Tuning a minibinder against an RNA methyltransferase substrate binding domain

The surface this binder covers is a patchwork of short strands, loops and helix edges, where exposed tryptophan, tyrosine and proline side chains lie among charged and polar groups. It belongs to an RNA 2-O ribose methyltransferase substrate binding domain-containing protein from Spirochaetia. The binder, a helical protein of 90 residues, meets it mainly with its first two helices. Every structure and binding outcome here is a prediction, with no experimental measurement behind it.

Target sequence: MAQDLICGRQAAKALDQAIRNPEGNPPAIQMVYISDSFPAKLKKDLSALLGKGPVQTVSGAELSKMTDLRHQGIVIRLKAPLKSGGLETKETGLKTALAEKPGLYIMLDRIQDEQNLGSIARSAEALGVRGLIITGKGARPGSVAARVSAGATMLLPIFETSSQSVVKTARSLNYWLLGADYDPSQEEGESISTAETSGAQSSVQRTGATDTASLDCWSLDKLPSSDRFILVIGSEGDGLKSSLLEQCDYKIHIPLRGRTASLNAGVAAAILTDRLMQFLLRQK

Starting binder: HRDRDDRDDDRDEDEEEFYLEMRDRLKKLIARLLVKIDDPEERKKLHEYARQFEGIDPGDPEEFREFFEDFVAEFGDEDEELRELYDEFR

Modelled complex:
């Protein structure tokens, strides 16, 4: 699979929009390949993209030899592969964005699967999320995420920083941190015994700390009247680290009523994002 | 010479860290009370306090102190942890 290719009309339109954005950071283009039957209207619509690179007209068969991906008559070759950072995340500027553009942000802590990253980016951009924040070791937006998101990873602001930097910045700008707790909300039935006595496990967590409030996604009317939220999504296998969840102001879960114990991270994020956007928009 | 006090800068940083910790803990108590309290009139007041909290300049400890005192006066009877937090703060 060539990691230096962007394929398809929707991804091309997203790249064209990113090129037109003065604050954008689009990848560097080596060549744009279009089919000999590529519509003239689309060539006009993609004028920024087509102005950035050399353009070569080729047959549809030649495009199909370049990639197994659905190309729809257009393939863009990049100067550097997306896999290792062709879509660069911004290390700085998060504090400025949070201060100047309040709204819902989504923090992805240790998301491992680039397909989930792409799925989350697609939903976030479409639903009006202000940006993504990537923390911890895991996936970064590359060619897979660009394809899965239909180019949304090139439109939505994406920041990379440490989880502690996010917590500190949220405190300084009065953002409410909402930890997604979509896995073990139903495990309170049995105490998990440690090597020590079962009755003493709360003493360590009670010293100077306030327990994080729990809320299901159907009860978002109990959130503060605010436009400053960060939804925190943990890794696919383990969810959020306890230390990060304890620093959140809320833990929010999706009530699962069937036999399935968990949801895919992209699906859970989409459900929570839609509910949170509904809450935010109804306050206006 | 603008430096009239050669006292330990670590003390000022410790006091700032304590203040920020207290702000964070109070924020979480506000979040918990918004979940806990069902009375419509109390919930309306609590939302107003949450909005006021968001408006407090993080660098203004006196604005935070005044808010905290008002909040405890209104909701101190609703939550023992809130009373205990204020006792630790003052």
């Amino acid at each position: 699979m060539a990691q230096d290719l962007i394929c398809g009309r929707q991804a091309a339109k997203a790249l064209d929009q990113a090129i037109r954005n003065p604050e954008g950071n689009p990848p560097a283009i080596q060549m744009v390949y279009i089919s000999d039957s590529f519509p003239a209207k689309l060539k006009k619509d993609l004028s920024a993209l087509l102005g950035k690179g050399p353009v070569q007209t080729v047959s549809g068969a030649e495009l199909s030899k370049m990639t197994d991906l659905r190309h729809q008559g257009i393939v863009i070759r990049l100067k550097a592969p997306l896999k290792s950072g062709g879509l660069e995340t911004k290390e700085t500027g998060l504090k400025t964005a949070l201060a100047e553009k309040p709204g819902l942000y989504i923090m992805l802590d240790r998301i491992q699967d680039e397909q989930n990253l792409g799925s989350i980016a697609r939903s976030a951009e479409a639903l009006g999320v202000r940006g993504l924040i990537i923390t911890g070791k895991g996936a970064r937006p590359g060619s897979v995420a660009a394809r899965v998101s239909a180019g949304a990873t090139m439109l939505l602001p994406i920041f990379e920083t440490s989880s502690q930097s996010v917590v500190k910045t949220a405190r300084s700008l009065n953002y409410w941190l909402l930890g997604a707790d979509y896995d073990p909300s139903q495990e309170e039935g049995e105490s998990i015994s440690t090597a020590e006595t079962s009755g003493a496990q709360s003493s360590v967590q009670r010293t100077g700390a306030t327990d994080t409030a729990s809320l299901d996604c159907w009860s978002l009317d109990k959130l503060p009247s605010s436009d400053r939220f960060i939804l925190v999504i943990g890794s696919e296998g383990d969810g959020l680290k306890s230390s990060l969840l304890e620093q959140c102001d809320y833990k929010i879960h999706i009530p699962l009523r069937g036999r399935t114990a968990s949801l895919n991270a992209g699906v859970a994020a989409a459900i929570l994002t839609d509910r949170l956007m509904q809450f935010l928009l109804r306050q206006k | 010479h603008r430096d009239r006090d050669d006292r330990d800068d670590d003390r000022d940083e410790d006091e700032e860290e304590f203040y920020l910790e207290m702000r964070d803990r109070l924020k979480k108590l506000i979040a918990r009370l918004l979940v806990k309290i069902d009375d419509p009139e109390e919930r309306k007041k609590l939302h107003e306090y949450a909005r006021q909290f968001e408006g407090i300049d993080p660098g203004d400890p006196e604005e935070f102190r005044e808010f905290f005192e008002d909040f405890v006066a209104e909701f101190g009877d609703e939550d023992e942890e809130l009373r205990e937090l204020y006792d630790e703060f003052r």

Each mutant is built on the baseline, the best design so far, and compared with it. Mutations are always in the binder, and every residue mentioned with a number above 90 is the target's.

We begin with Lys28Gln and His47Lys. Lys28, in helix 1, hydrogen bonds to target Thr212 and the backbones of Thr210 and Glu246. His47, in helix 2, rests against Pro224 and hydrogen bonds to Ser225. The pair is likely a major setback for binding. No reliable bound structure emerges, so the new contacts are unknown. Glutamine lacks lysine's charge and reach, which may matter, but either mutation could be responsible.

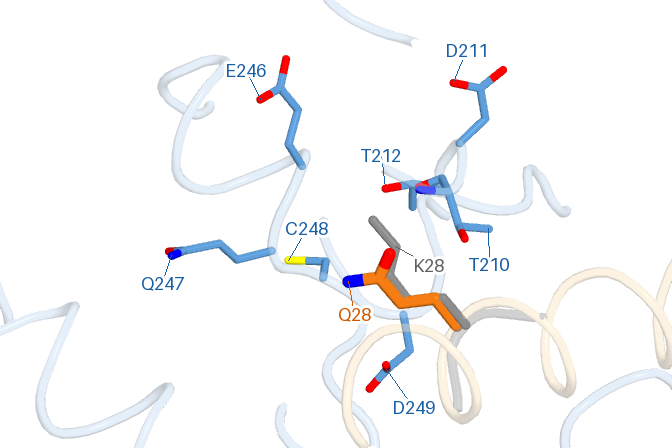
Lys28Gln overlaid on the baseline pose near Thr210, Thr212 and Glu246, with the old side chain gray, the new one orange and target residues blue. Throughout, dashed lines are the polar contacts of just the one model drawn; a bond that most other predictions lack is treated as absent in the text.

Next come Lys27Trp, Arg51Phe and Phe53Met. Lys27, in helix 1, lies against target Trp176, forms a salt bridge with Asp249 and hydrogen bonds to the Tyr175 backbone. In helix 2, Arg51 only grazes Ser225, and Phe53 grazes Asn174. The prediction for this mutant is a steep regression from the baseline, and its position on the target is uncertain. Tryptophan cannot form a salt bridge, making Lys27Trp a plausible, though unproven, cause.

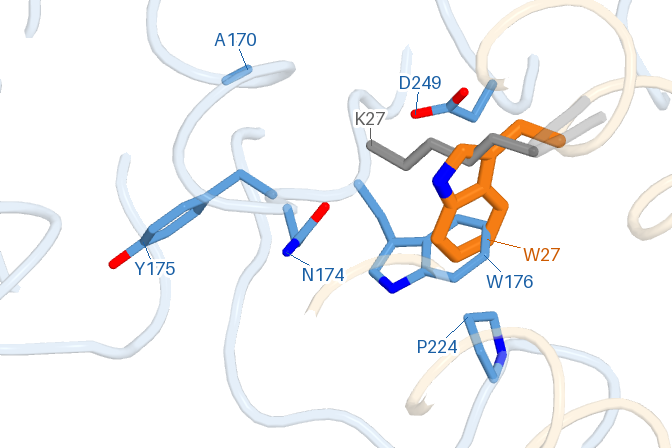
Lys27Trp overlaid on the baseline pose near target Tyr175, Trp176 and Asp249.

Arg23Tyr, Lys27Asn and Glu54Thr alter the same lysine and the residues on either side of its site. Arg23, in helix 1, hydrogen bonds to target Asn174. Glu54, in helix 2, hydrogen bonds to Trp176 and Ser226 and, through its backbone, to Asn174. Against the target, this form is predicted to perform far worse than the baseline. It finds no dependable docking position. Asparagine and threonine are polar, but probably too short to reach the old partners.

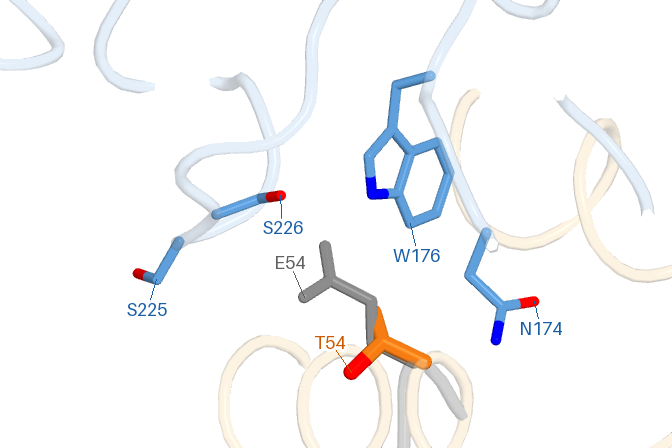
Glu54Thr overlaid on the baseline pose near target Asn174, Trp176 and Ser226.

Lys28Tyr and Glu54Tyr put aromatic rings in place of the lysine that bonds to target Thr212 and the glutamate that bonds to Trp176 and Ser226. Under these mutations, computed binding is much worse. Tyr28 merely brushes Thr212 and Asp249, with the lysine's hydrogen bonds gone. Tyr54 keeps the backbone bond to Asn174 but trades Trp176 and Ser226 for Arg228. The new hydrogen bond to Arg228 apparently cannot repay the losses at both sites.

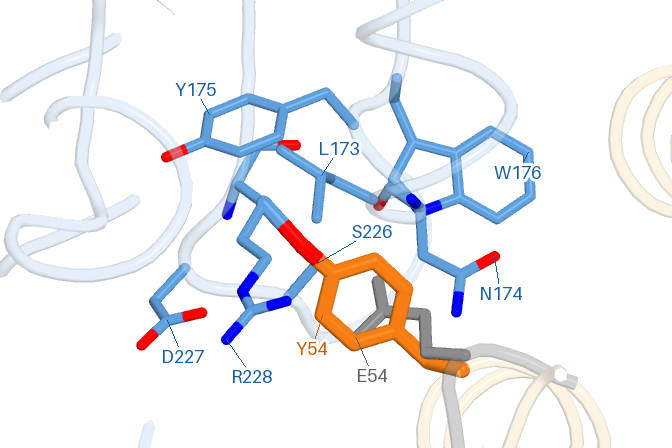
Glu54Tyr with target Asn174, Trp176, Ser226 and Arg228.

Lys27Ile replaces the salt bridge partner of target Asp249, while Arg32Ala trims a helix 1 side chain that only skims Thr210 and Ala213. The expected consequence is greatly weakened binding. The complex cannot be modelled with confidence. Since Arg32 contributes little contact, suspicion falls on Ile27, which offers a hydrophobic surface but no positive charge.

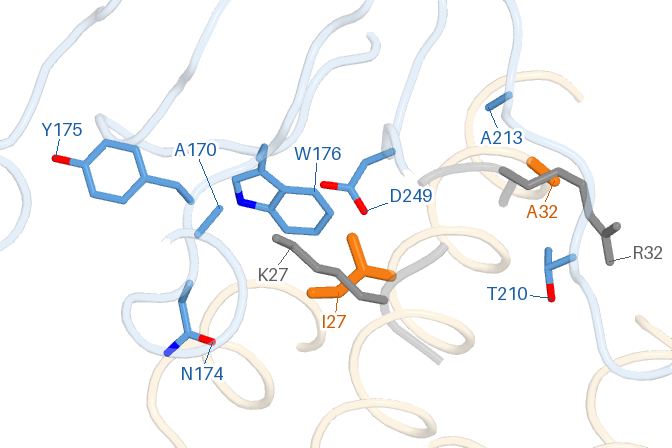
Lys27Ile and Arg32Ala overlaid on the baseline pose near target Trp176, Thr210, Ala213 and Asp249.

Asp24Glu, Arg32Lys and Leu34Ile are conservative mutations in helix 1. Asp24 forms a salt bridge with target Arg171 while sitting near the like-charged Asp249, Arg32 is at the fringe, and Leu34 leans on Pro224. Given these mutations, predicted binding drops. Glu24 keeps the same partners, Lys32 gains a salt bridge with Asp211, and Ile34 touches both Lys222 and Pro224. Binder Glu81 also comes near Asp211, a possible repulsion, but the contacts do not clearly explain the decline.

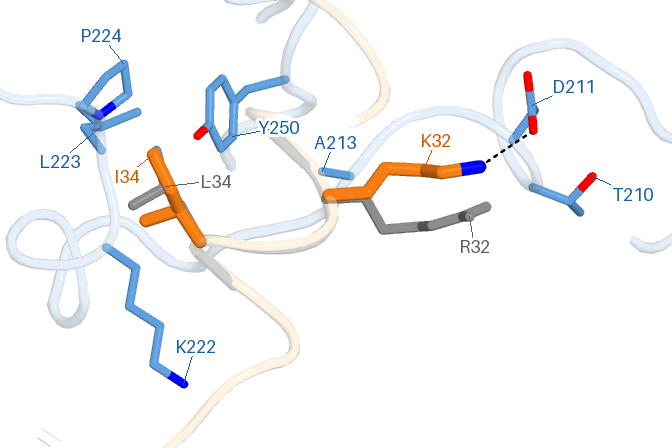
Leu34Ile and Arg32Lys with target Asp211, Ala213, Lys222 and Pro224.

Asp24Glu now appears with Leu34Val, lengthening the acid at target Arg171 and shortening the side chain at Pro224. This combination is likely a severe setback, and it yields no trustworthy bound arrangement. Valine, like isoleucine, branches close to the backbone and suits a helix less well than leucine. However, both of these mutants carry Glu24, so the blame cannot be divided.

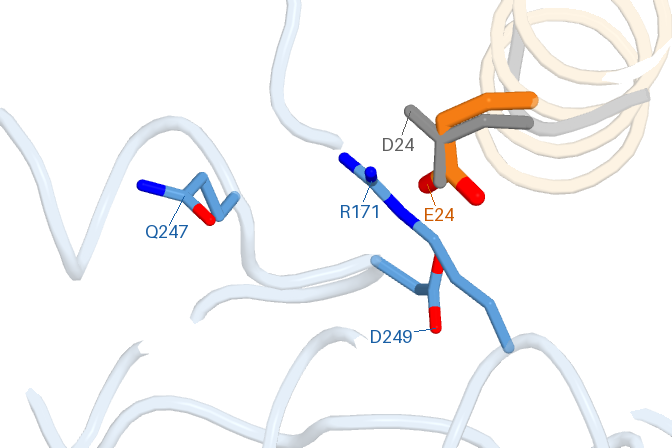
Asp24Glu with target Arg171, Gln247 and Asp249.

The next mutant combines Glu17Asp, His47Asp and Pro58Val. Glu17, in helix 1, has no lasting target contact, His47 meets Pro224 and Ser225, and Pro58, in the loop after helix 2, rests on Ser172. The prediction is an improvement on the baseline. Asp47 gives up Pro224 but hydrogen bonds to both the side chain and the backbone of Ser225. Val58 still touches Ser172, and Asp17 stays clear of the target. A short carboxylate is a good acceptor for a serine in a loop, which may explain the gain, though the other mutations could contribute. All three pass into the new baseline.

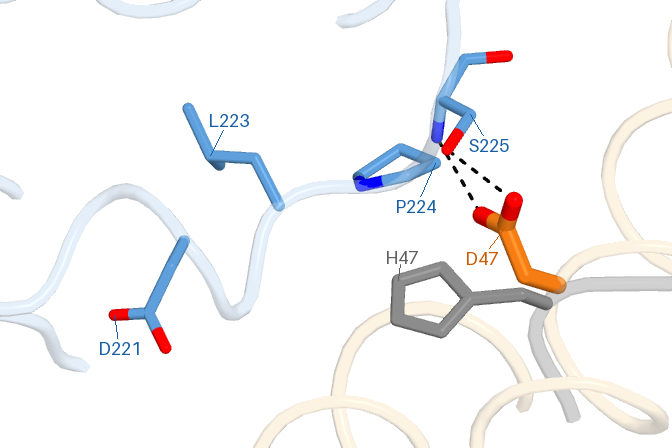
His47Asp with target Pro224 and Ser225.

On that baseline we try Lys27Phe, Arg43Phe and Asp87Glu. Lys27 still pairs with target Asp249, though it now sits near the positive Arg171. Arg43, in helix 2, only brushes Asp221, and Asp87, in helix 4, makes no consistent contact. This form is expected to perform far worse than the baseline. Phe27 touches Arg171, Asn174, Trp176 and Asp249, and Phe43 reaches Lys222. But position 27 loses its salt bridge and hydrogen bond, and the bonds from Lys28 to Thr212 and from Ala31 to Tyr250 disappear. Added surface contact seems a poor substitute for these polar links.

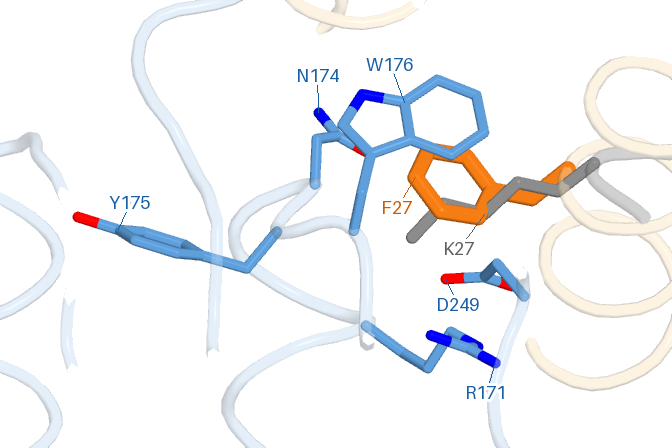
Lys27Phe with target Arg171, Asn174, Trp176 and Asp249.

Arg23Lys, Ala31Glu and Val35Phe all lie in helix 1. Arg23 bonds to target Asn174, Ala31 sits against Tyr250 and bonds to it through the backbone, and Val35 nestles against Leu215 and Tyr250. Under this set, predicted binding is much worse, with no convincing placement of the binder. Larger side chains may crowd the close approach to Tyr250, and Glu31 would bring a negative charge near Asp249.

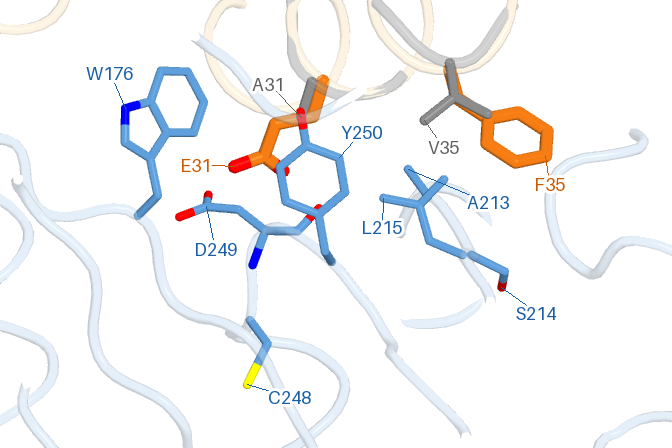
Val35Phe and Ala31Glu overlaid on the baseline pose near target Leu215, Asp249 and Tyr250.

Leu34Ile returns with Arg43Leu and Phe53Tyr. Leu34 rests on target Pro224, while Arg43 and Phe53 lightly touch Asp221 and Asn174. The computed consequence is sharply weakened binding. Ile34 adds contact and a backbone hydrogen bond with Lys222, and Leu43 and Tyr53 remain marginal. Farther along, binder Lys28 loses its bond to Thr212 and approaches the like-charged Arg171. A small shift of helix 1 may therefore cost more than the local contacts gain.

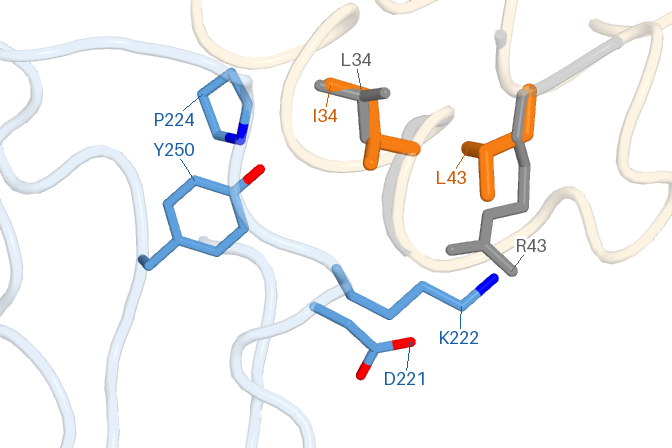
Leu34Ile and Arg43Leu with target Asp221, Lys222 and Pro224.

Lys27Val, Lys28Phe and Ile56Tyr replace the lysines that engage target Asp249, Thr212 and Glu246, along with a loop residue whose backbone bonds to Asn174. Given these mutations, predicted binding falls steeply, and the model settles on no credible complex. Removing both amino groups probably deprives helix 1 of its main polar anchors.

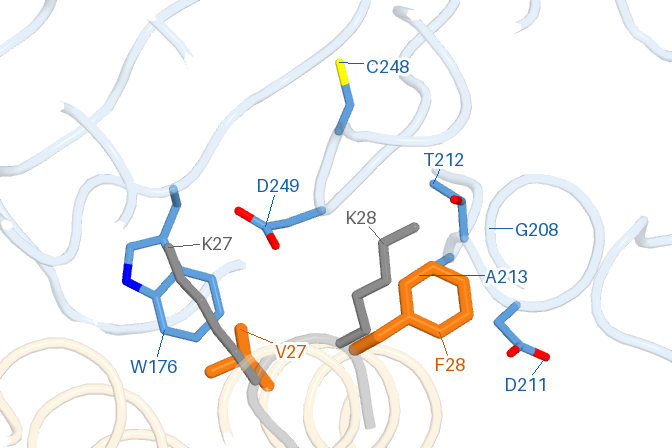
Lys28Phe and Lys27Val overlaid on the baseline pose near target Trp176, Thr212 and Asp249.

Asp12Thr and Leu34Met change a helix 1 residue with no regular target contact and the leucine on Pro224. The pair is likely an improvement in binding. Met34 keeps the Pro224 contact, and Thr12 stays out of the interface. Elsewhere, binder Lys28 settles against Thr212 and Ala31 against Asp249. Flexible, unbranched methionine may let the helix seat better than isoleucine or valine does, although Thr12 could also help by removing a charge from a very acidic stretch. Both mutations join the baseline.

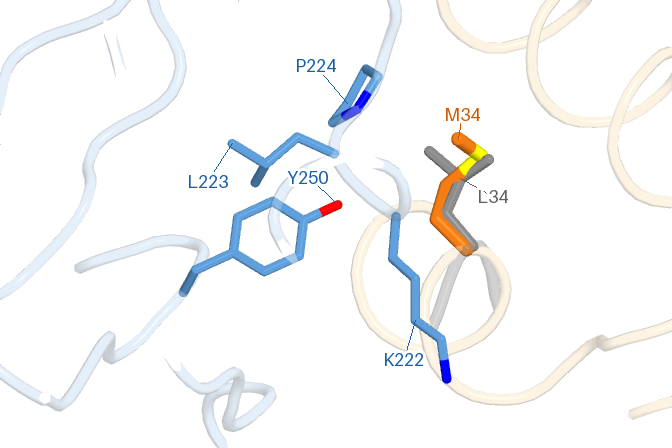
Leu34Met with target Lys222, Pro224 and Tyr250.

Leu20Ile, Lys27Phe and Phe68Leu follow. Leu20, in helix 1, and Phe68, in helix 3, have no persistent target contacts, whereas Lys27 holds Asp249, Trp176 and the Tyr175 backbone. The prediction is a regression from the baseline. Ile20 reaches Arg171, Leu68 remains off the interface, and Phe27 again spreads from Arg171 to Asp249 without a salt bridge. Lys28 loses its bonds to Thr210 and Thr212. Both Phe27 mutants disturb Lys28, which suggests that the neighboring lysines work together.

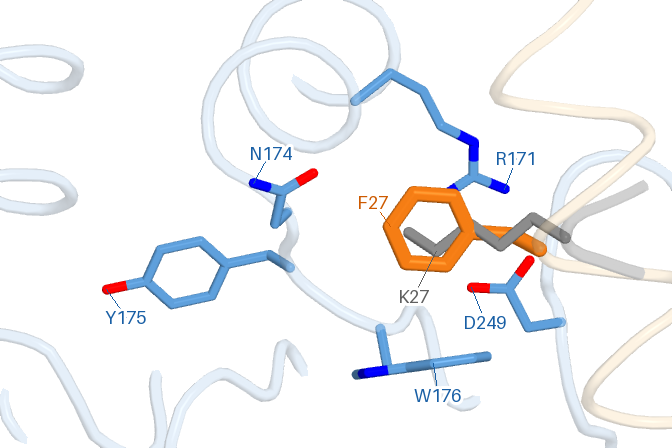
Lys27Phe among target Arg171, Tyr175, Trp176 and Asp249.

The best design overall carries Asp12Thr, Glu17Asp, Leu34Met, His47Asp and Pro58Val. It is predicted to bind better than the starting design, with a confidently modelled interface.

Final binder: HRDRDDRDDDRTEDEEDFYLEMRDRLKKLIARLMVKIDDPEERKKLDEYARQFEGIDVGDPEEFREFFEDFVAEFGDEDEELRELYDEFR

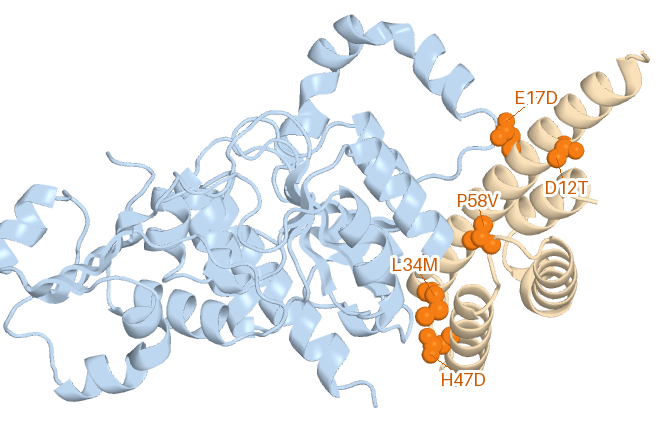
The whole final complex, with the target pale blue, the binder pale orange and side chains that differ from the start as orange spheres.

For this target, the predictions favor a first helix anchored by long, positive side chains: Lys27 for target Asp249, Trp176 and the Tyr175 backbone, and Lys28 for Thr210, Thr212 and Glu246. Beside them, the favored design keeps Arg23 at Asn174, Asp24 at Arg171, and compact Ala31 and Val35 against Tyr250. Position 34 appears to want a flexible hydrophobe such as methionine on Pro224. In helix 2, the predictions favor a short acid at 47 for Ser225, glutamate at 54 for Trp176 and Ser226, and retaining Arg43 near Asp221.

They disfavor neutral or aromatic replacements for either lysine, bulk at 31 and 35, isoleucine or valine at 34, and a longer acid at 24. Because no mutation is tested alone, these preferences are inferences, best supported at position 27, where every mutant that gives up lysine is predicted to bind less well.